Changing a nanobody against a bacterial MaoC-like domain-containing protein

Target sequence: MKTGDEIPSRSFRMTQEIINAWAEVSTDFNPLHVDLEFAQASPFGGTIAHGHIAVSWLSEMLHAFFGRQWLEGGRLFEVKFIAPIKPGDEIIVAGKVTAVEGGRAFCEVWVEKADGQKCVAGKAECRVSD

Starting nanobody: QVQLVESGGGLVQAGGSLKVSCAASGRTSDIAVLAWFRQAPGKEREFVSGIDGGGDPNYADSVKGRFTISRDNTKNTVSLQMDSLKPEDTAVYYCAAIEFELDGPGRESYIYYWGQGTQVTVSS

Co-folded model of the target and the binder:
């Protein structure tokens, strides 16, 4: 692994079914996620995905990339939520290695819509095998 | 803390147009949505229009096709162009900023910041 390496991207389609399943598992039933009538009257204009779904997508990509080292001490940090993810959105989860120093890799990571609009941005670091 | 200052309200005749603006200052990096709400006398505050960080707008049904929201992320401003105004649009218009936070494992919060409002009066 070296500076400039792209993390293999992943594509998802956000759906209300995914959001509802996340609500059940997380027990987060905020009506912004699960009540269309409530959410339509909100500034969001409809239901939105839990922010933790995007965090889980980033974590899954990073786990696949770093393997066991991610579980042992990988960090996802400085996560910023730029725009909500909505049912029907086509999503790309991506990242790149920005530095490799002292047995650690540093990454920029993001979640974006297919049109290039960033929804979530963050940083990651993970120990790498020598 | 986010501070919001509205401007541009006033008196206009039915069928006319008016633009209200809102400047956001302070810690604005975590604002997910900027929005307009309104409150007519004797009524509850209601959603009018919102726009996210990517510029994706939404509108209440009562204003679709007549109102246009826009956002300038460089100046941290949001504006609402109101065309074809009706007497029932008479209200105090409030700017709102919605901050999203992860509050810990599995918990999320949406924090609303409000401006003081600007009066819009549409005469018949």

The site on this MaoC-like protein includes a loop carrying P43 and F44, a stretch around H52, and a loop running from K80 through F81 and P84 to K86. Residues are numbered sequentially along each chain, without an antibody numbering scheme. All structures here are computed, and each effect reflects how a predicted interface is rated rather than a measurement.

The first design combines V33P, G53P and L102D. In the starting nanobody, V33 rests on target F44, G53 grazes I82 and Q117, and L102 lies against H52 and F81. Binding is predicted to weaken greatly, and no reliable pose emerges. Prolines may distort the loops, and aspartate may suit the aromatic surface poorly, but these effects cannot be separated.

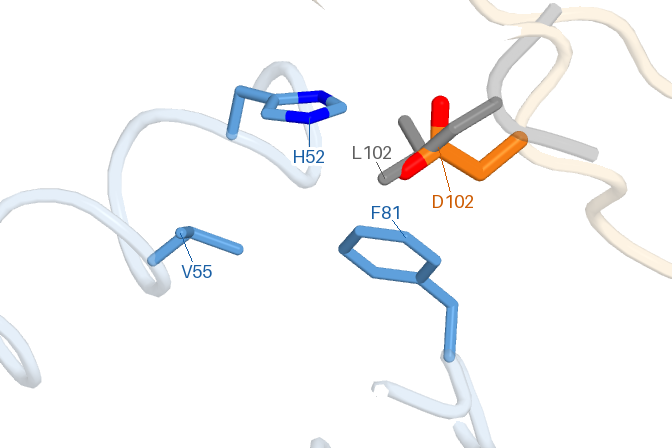
L102D beside target H52, V55 and F81, with the old side chain gray, the new one orange and the target blue. Each close-up shows one of several predicted models, with close polar atoms joined by dashes; the text counts only contacts that most of the models share.

Next come N58I, L102I and Y110F. Binder N58 hydrogen-bonds to the target's P43 backbone, L102 touches H52 and F81, and Y110 sits against target L32, F44 and I48. Together the changes are predicted to weaken binding. I102 and F110 keep their predecessors' partners, while I58 meets F44 and G45 but cannot form the side-chain hydrogen bond. That loss may matter, as may the disappearance of binder D56's salt bridge to K86.

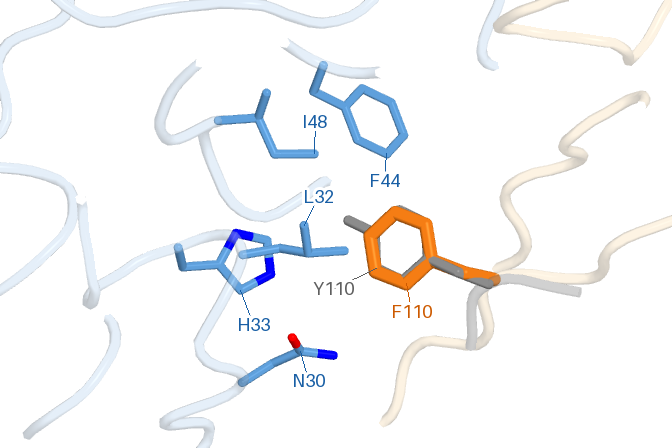
Y110F among target N30, L32, H33, F44 and I48.

Another design makes G50D, D52L and Y112V. Binder G50 and Y112 only brush target P43, while D52 lies on A83 and P84. The prediction is much weaker binding, with no dependable placement of the nanobody. One possibility is that a charged side chain does not fit where glycine sat.

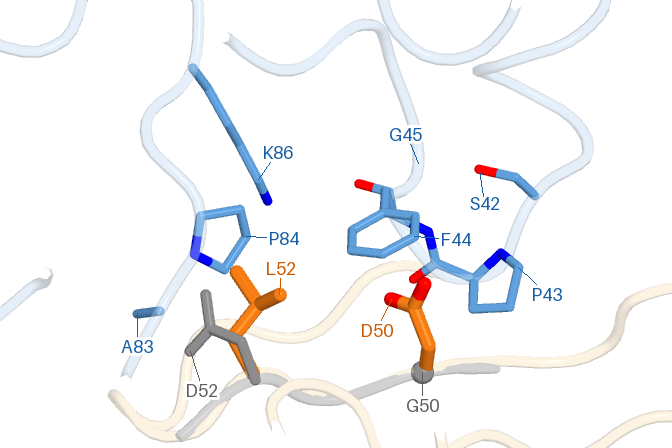
D52L and G50D laid onto the earlier pose, near target P43, F44, A83, P84 and K86.

D52Q, Y110W and Y112N alter the binder's contacts with target A83 and P84, with L32, F44 and I48, and, marginally, with P43. Predicted binding falls sharply, and the pose is uncertain. Tryptophan could crowd the tyrosine's space, though there are no contacts to confirm it.

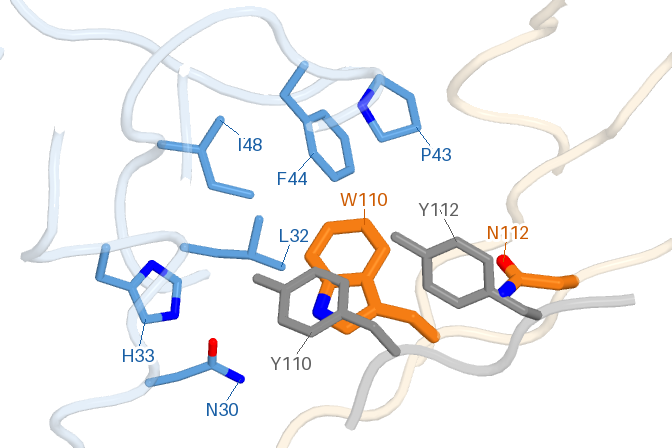
Y110W and Y112N near target L32, P43, F44 and I48.

With A35N, Y110D and Y112H, the changes fall on an alanine touching target P43, the tyrosine against F44 and I48, and the tyrosine grazing P43. This set is predicted to weaken binding severely and yields no trustworthy pose. Putting polar groups against a largely nonpolar patch is a plausible cause.

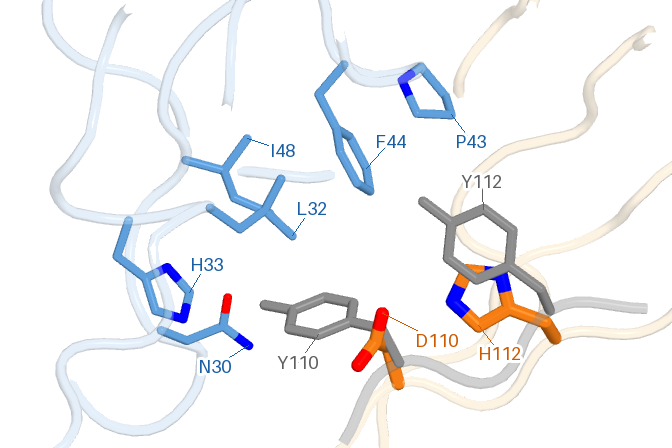
Y110D and Y112H near target L32, P43, F44 and I48.

G104S changes a single binder glycine that skims target H52. Predicted binding is essentially unchanged, so the starting nanobody remains the running best. Serine also only skims H52, suggesting it has little to engage. Elsewhere, binder D56 switches its salt bridge from K86 to K113.

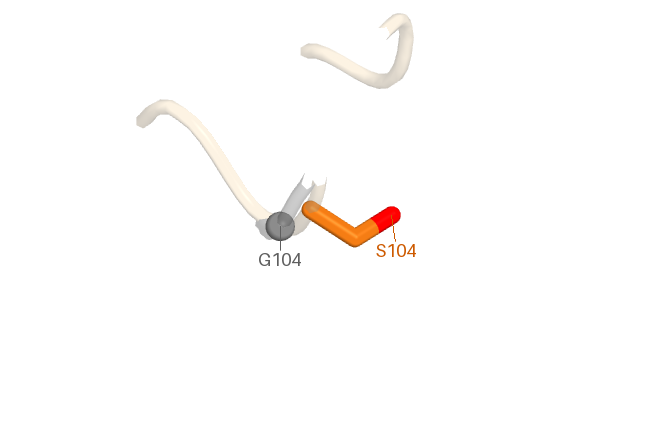
G104S, with no target residue close enough to be drawn.

The next design joins L102F, G104V and Y112H. The leucine sits on target H52 and F81, and the other two residues lightly touch H52 and P43, respectively. A large weakening of binding is predicted. F102 keeps both partners and adds G51, but V104 and H112 make no steady contact, and binder F100 loses G51. The bulkier residues may rearrange CDR3.

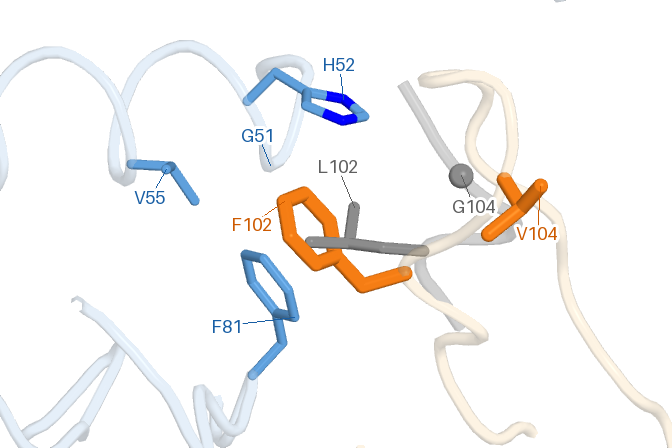
L102F and G104V near target G51, H52, V55 and F81.

G54A, G106L and R107S replace residues at the fringe: binder G54 grazes target A83 and Q117, while G106 and R107 graze H52. The combination is predicted to strengthen binding and becomes the running best, carrying all three changes forward. A54 now rests on Q117, L106 reaches S26, and S107 makes a backbone hydrogen bond to H52, although binder E108 loses a hydrogen bond to that histidine. Filling space at the rim probably helps, but no single change can take the credit.

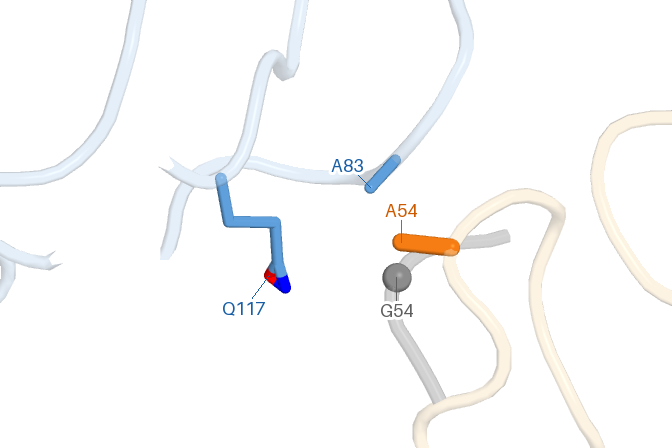
G54A beside target A83 and Q117.

D52L is then made alone, replacing the binder aspartate on target A83 and P84. It is predicted to weaken binding greatly. Leucine holds only P84, binder G53 loses its backbone hydrogen bond with I82, and A54 leaves Q117. The small acidic side chain seems to help seat CDR2 near the target's positive K86. This change could also account for much of the earlier result that included it.

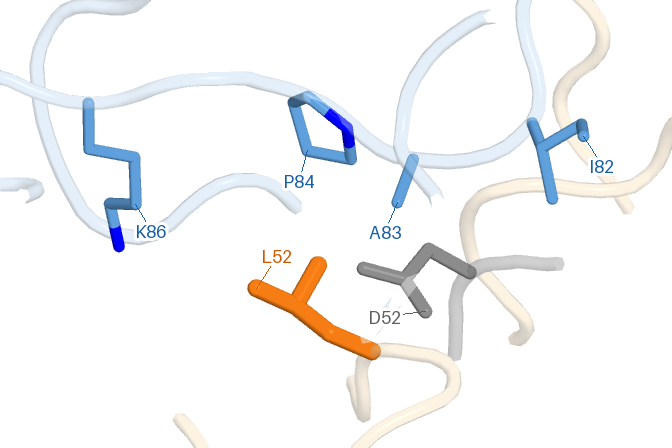
D52L near target I82, A83, P84 and K86.

A54G, E101D and L106G restore the glycines where binder A54 touches target Q117 and L106 touches S26, and shorten a glutamate with no steady partner. Binding is predicted to weaken. The glycines barely reach the target, D101 remains unengaged, and S107 loses its bond to H52. This supports a contribution from A54, L106 or both, although E101D clouds the comparison.

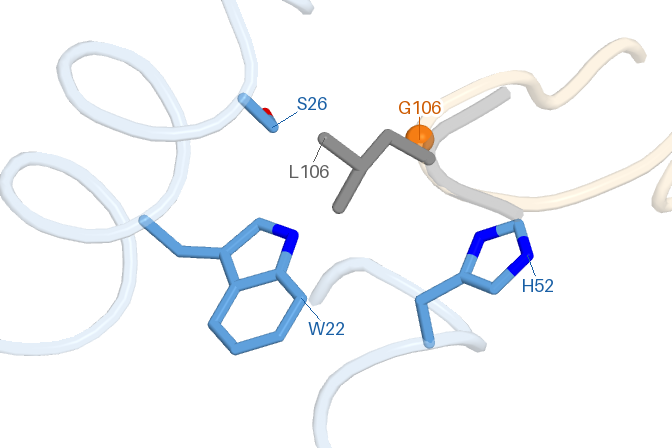
L106G near target W22, S26 and H52.

A32L enlarges a CDR1 alanine that only brushes target I82. The change is predicted to strengthen binding, and it is kept in the new running best. Binder L32 spans target F44, F81, I82, A83 and P84. Because this is the only change, the gain belongs to it, most likely through filling a hydrophobic gap between the two target loops.

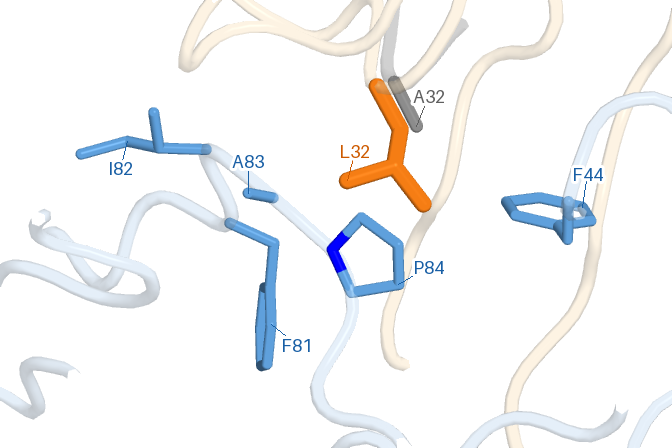
A32L among target F44, F81, I82, A83 and P84.

D56E, E99T and F100L follow. In the running best, binder D56 pairs with target K113, E99 has no steady partner, and F100 lies on G51 and F81. Stronger binding is predicted, and all three changes are carried forward. E56 forms a salt bridge with K86, L100 keeps F81, and T99 stays unengaged, while binder D30 gains K80 and F81. The longer acid may reach K86 more easily, and the smaller leucine may let CDR1 approach, but neither is tested alone.

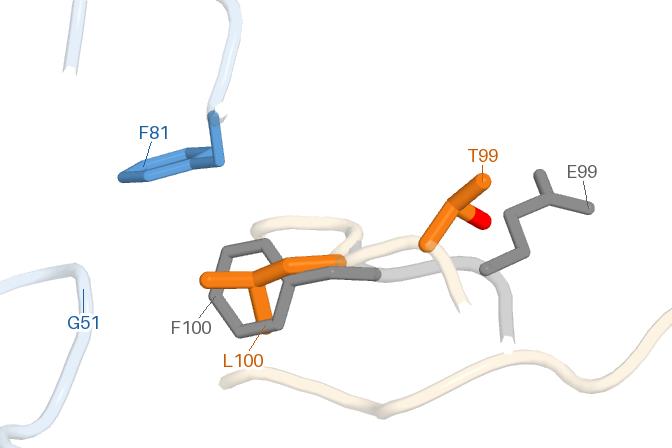
F100L and E99T, with target G51 and F81.

The next design makes V33E, L102K and E108L. Binder V33 covers target P43 and F44, L102 touches H52 and F81, and E108 hydrogen-bonds to the G51 and H52 backbone despite lying near the like-charged D28. These changes are predicted to weaken binding substantially. E33 sets a charge against the nonpolar patch, K102 loses steady contact, and L108 touches G51, H52 and F81 without the hydrogen bonds. Any relief of repulsion from D28 appears to be outweighed.

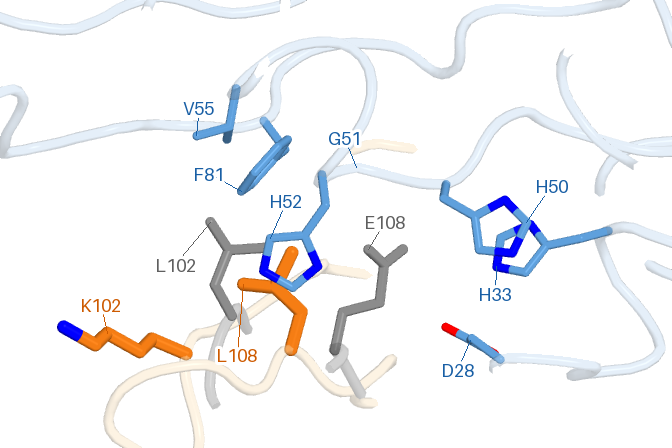
E108L and L102K near target D28, H50, G51, H52 and F81.

I98L, L100Y and L102G change the CDR3 residues lying on target P43 and F44, on F81, and on H52 and F81, respectively. Predicted binding drops steeply. L98 keeps only F44, Y100 stays on F81, and G102 makes no steady contact. Binder S29 and D30 also lose their hold around K80. Removing the leucine probably leaves a gap, and the larger tyrosine may push CDR1 away.

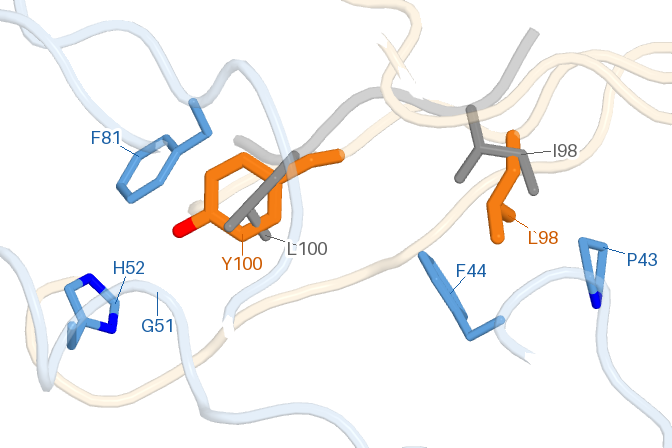
I98L and L100Y near target P43, F44, G51, H52 and F81.

Then come D52Y, P105T and Y110R. Binder D52 now touches target P84 and forms a salt bridge with K86, P105 grazes H52, and Y110 nestles against target L32, H33, F44 and I48. The design is predicted to bind far more weakly. Y52 gives up the salt bridge, R110 loses H33 and I48, and T105 still only grazes H52. Either the lost charge pair or the poorer fit of arginine could be responsible.

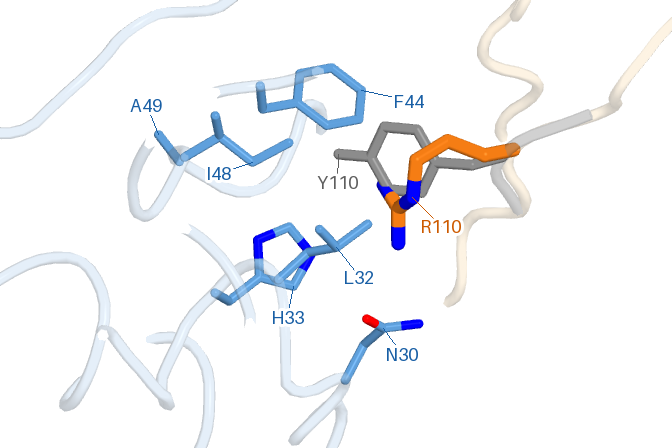
Y110R near target L32, H33, F44 and I48.

L32F, D52T and L102E replace the binder leucine spanning target F44, F81, A83 and P84, the aspartate paired with K86, and the leucine on H52 and F81. Here the prediction is a large loss of binding strength. F32 keeps the leucine's partners and adds I82, but T52 lacks the salt bridge and E102 puts a charge beside F81. Those two changes are likely causes, so phenylalanine at 32 cannot be judged.

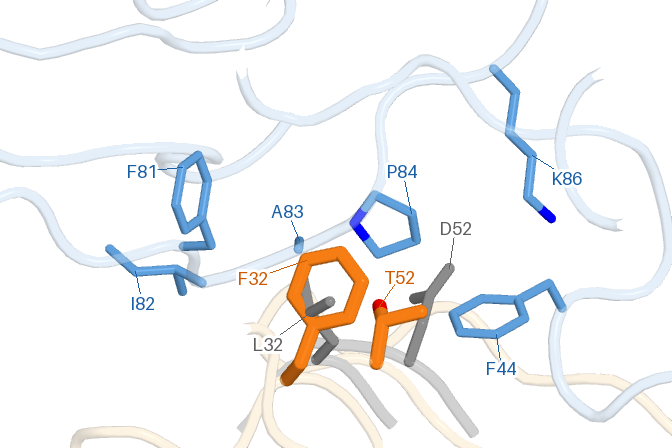
L32F and D52T near target F44, F81, A83, P84 and K86.

L106Q changes the binder leucine that now rests on target W22 and S26. Binding is predicted to stay about the same, and the running best is retained. Glutamine keeps S26 but loses W22, which suggests that the tryptophan contact adds little and that this position tolerates a polar side chain.

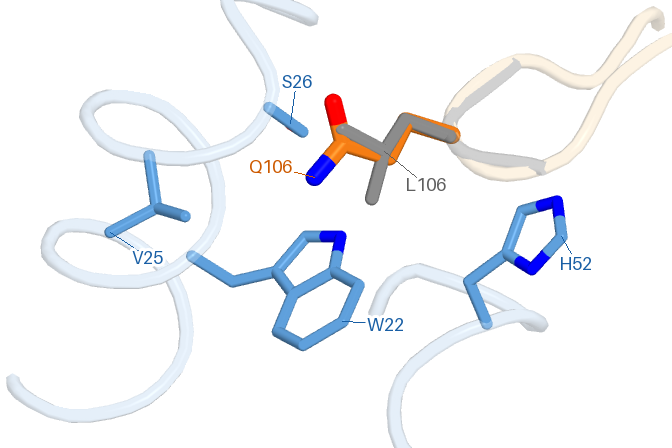
L106Q near target W22, V25, S26 and H52.

The overall best carries A32L, G54A, D56E, E99T, F100L, G106L and R107S. It has a confidently modelled interface and is predicted to bind far more strongly than the starting nanobody.

Final sequence: QVQLVESGGGLVQAGGSLKVSCAASGRTSDILVLAWFRQAPGKEREFVSGIDGAGEPNYADSVKGRFTISRDNTKNTVSLQMDSLKPEDTAVYYCAAITLELDGPLSESYIYYWGQGTQVTVSS

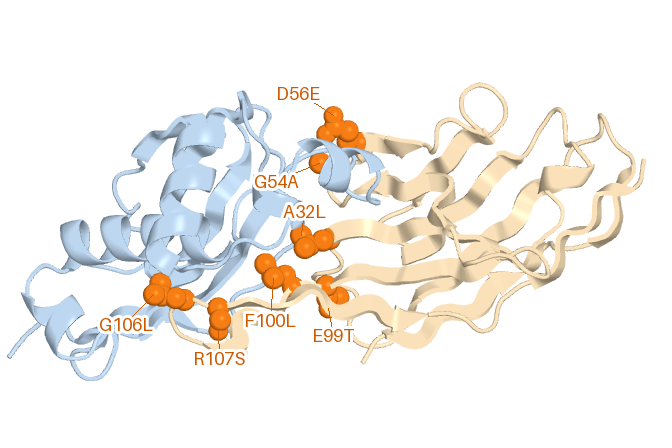
The final complex, with the target pale blue, the binder pale orange and the changed side chains as orange spheres.

The predictions favor a binder that covers target P43, F44 and F81 with nonpolar side chains. Binder L32 is the clearest gain, joined by V33, A35, F37, F47 and I98 around P43 and F44, and by L100 and L102 on F81. Tyrosine at binder 110 suits the patch around target L32 and I48. Around this core, the predictions favor acids at binder 52 and 56 facing K86, and N58 and E108 hydrogen-bonding to the target backbone. At the rim, they favor alanine at 54 together with leucine or glutamine at 106.

The predictions argue against replacing binder D52, where even a lone change to leucine is costly. They also disfavor charges at binder 33, 102 and 110, and stripping the side chain from 102, though those warnings come from combined changes and are less certain.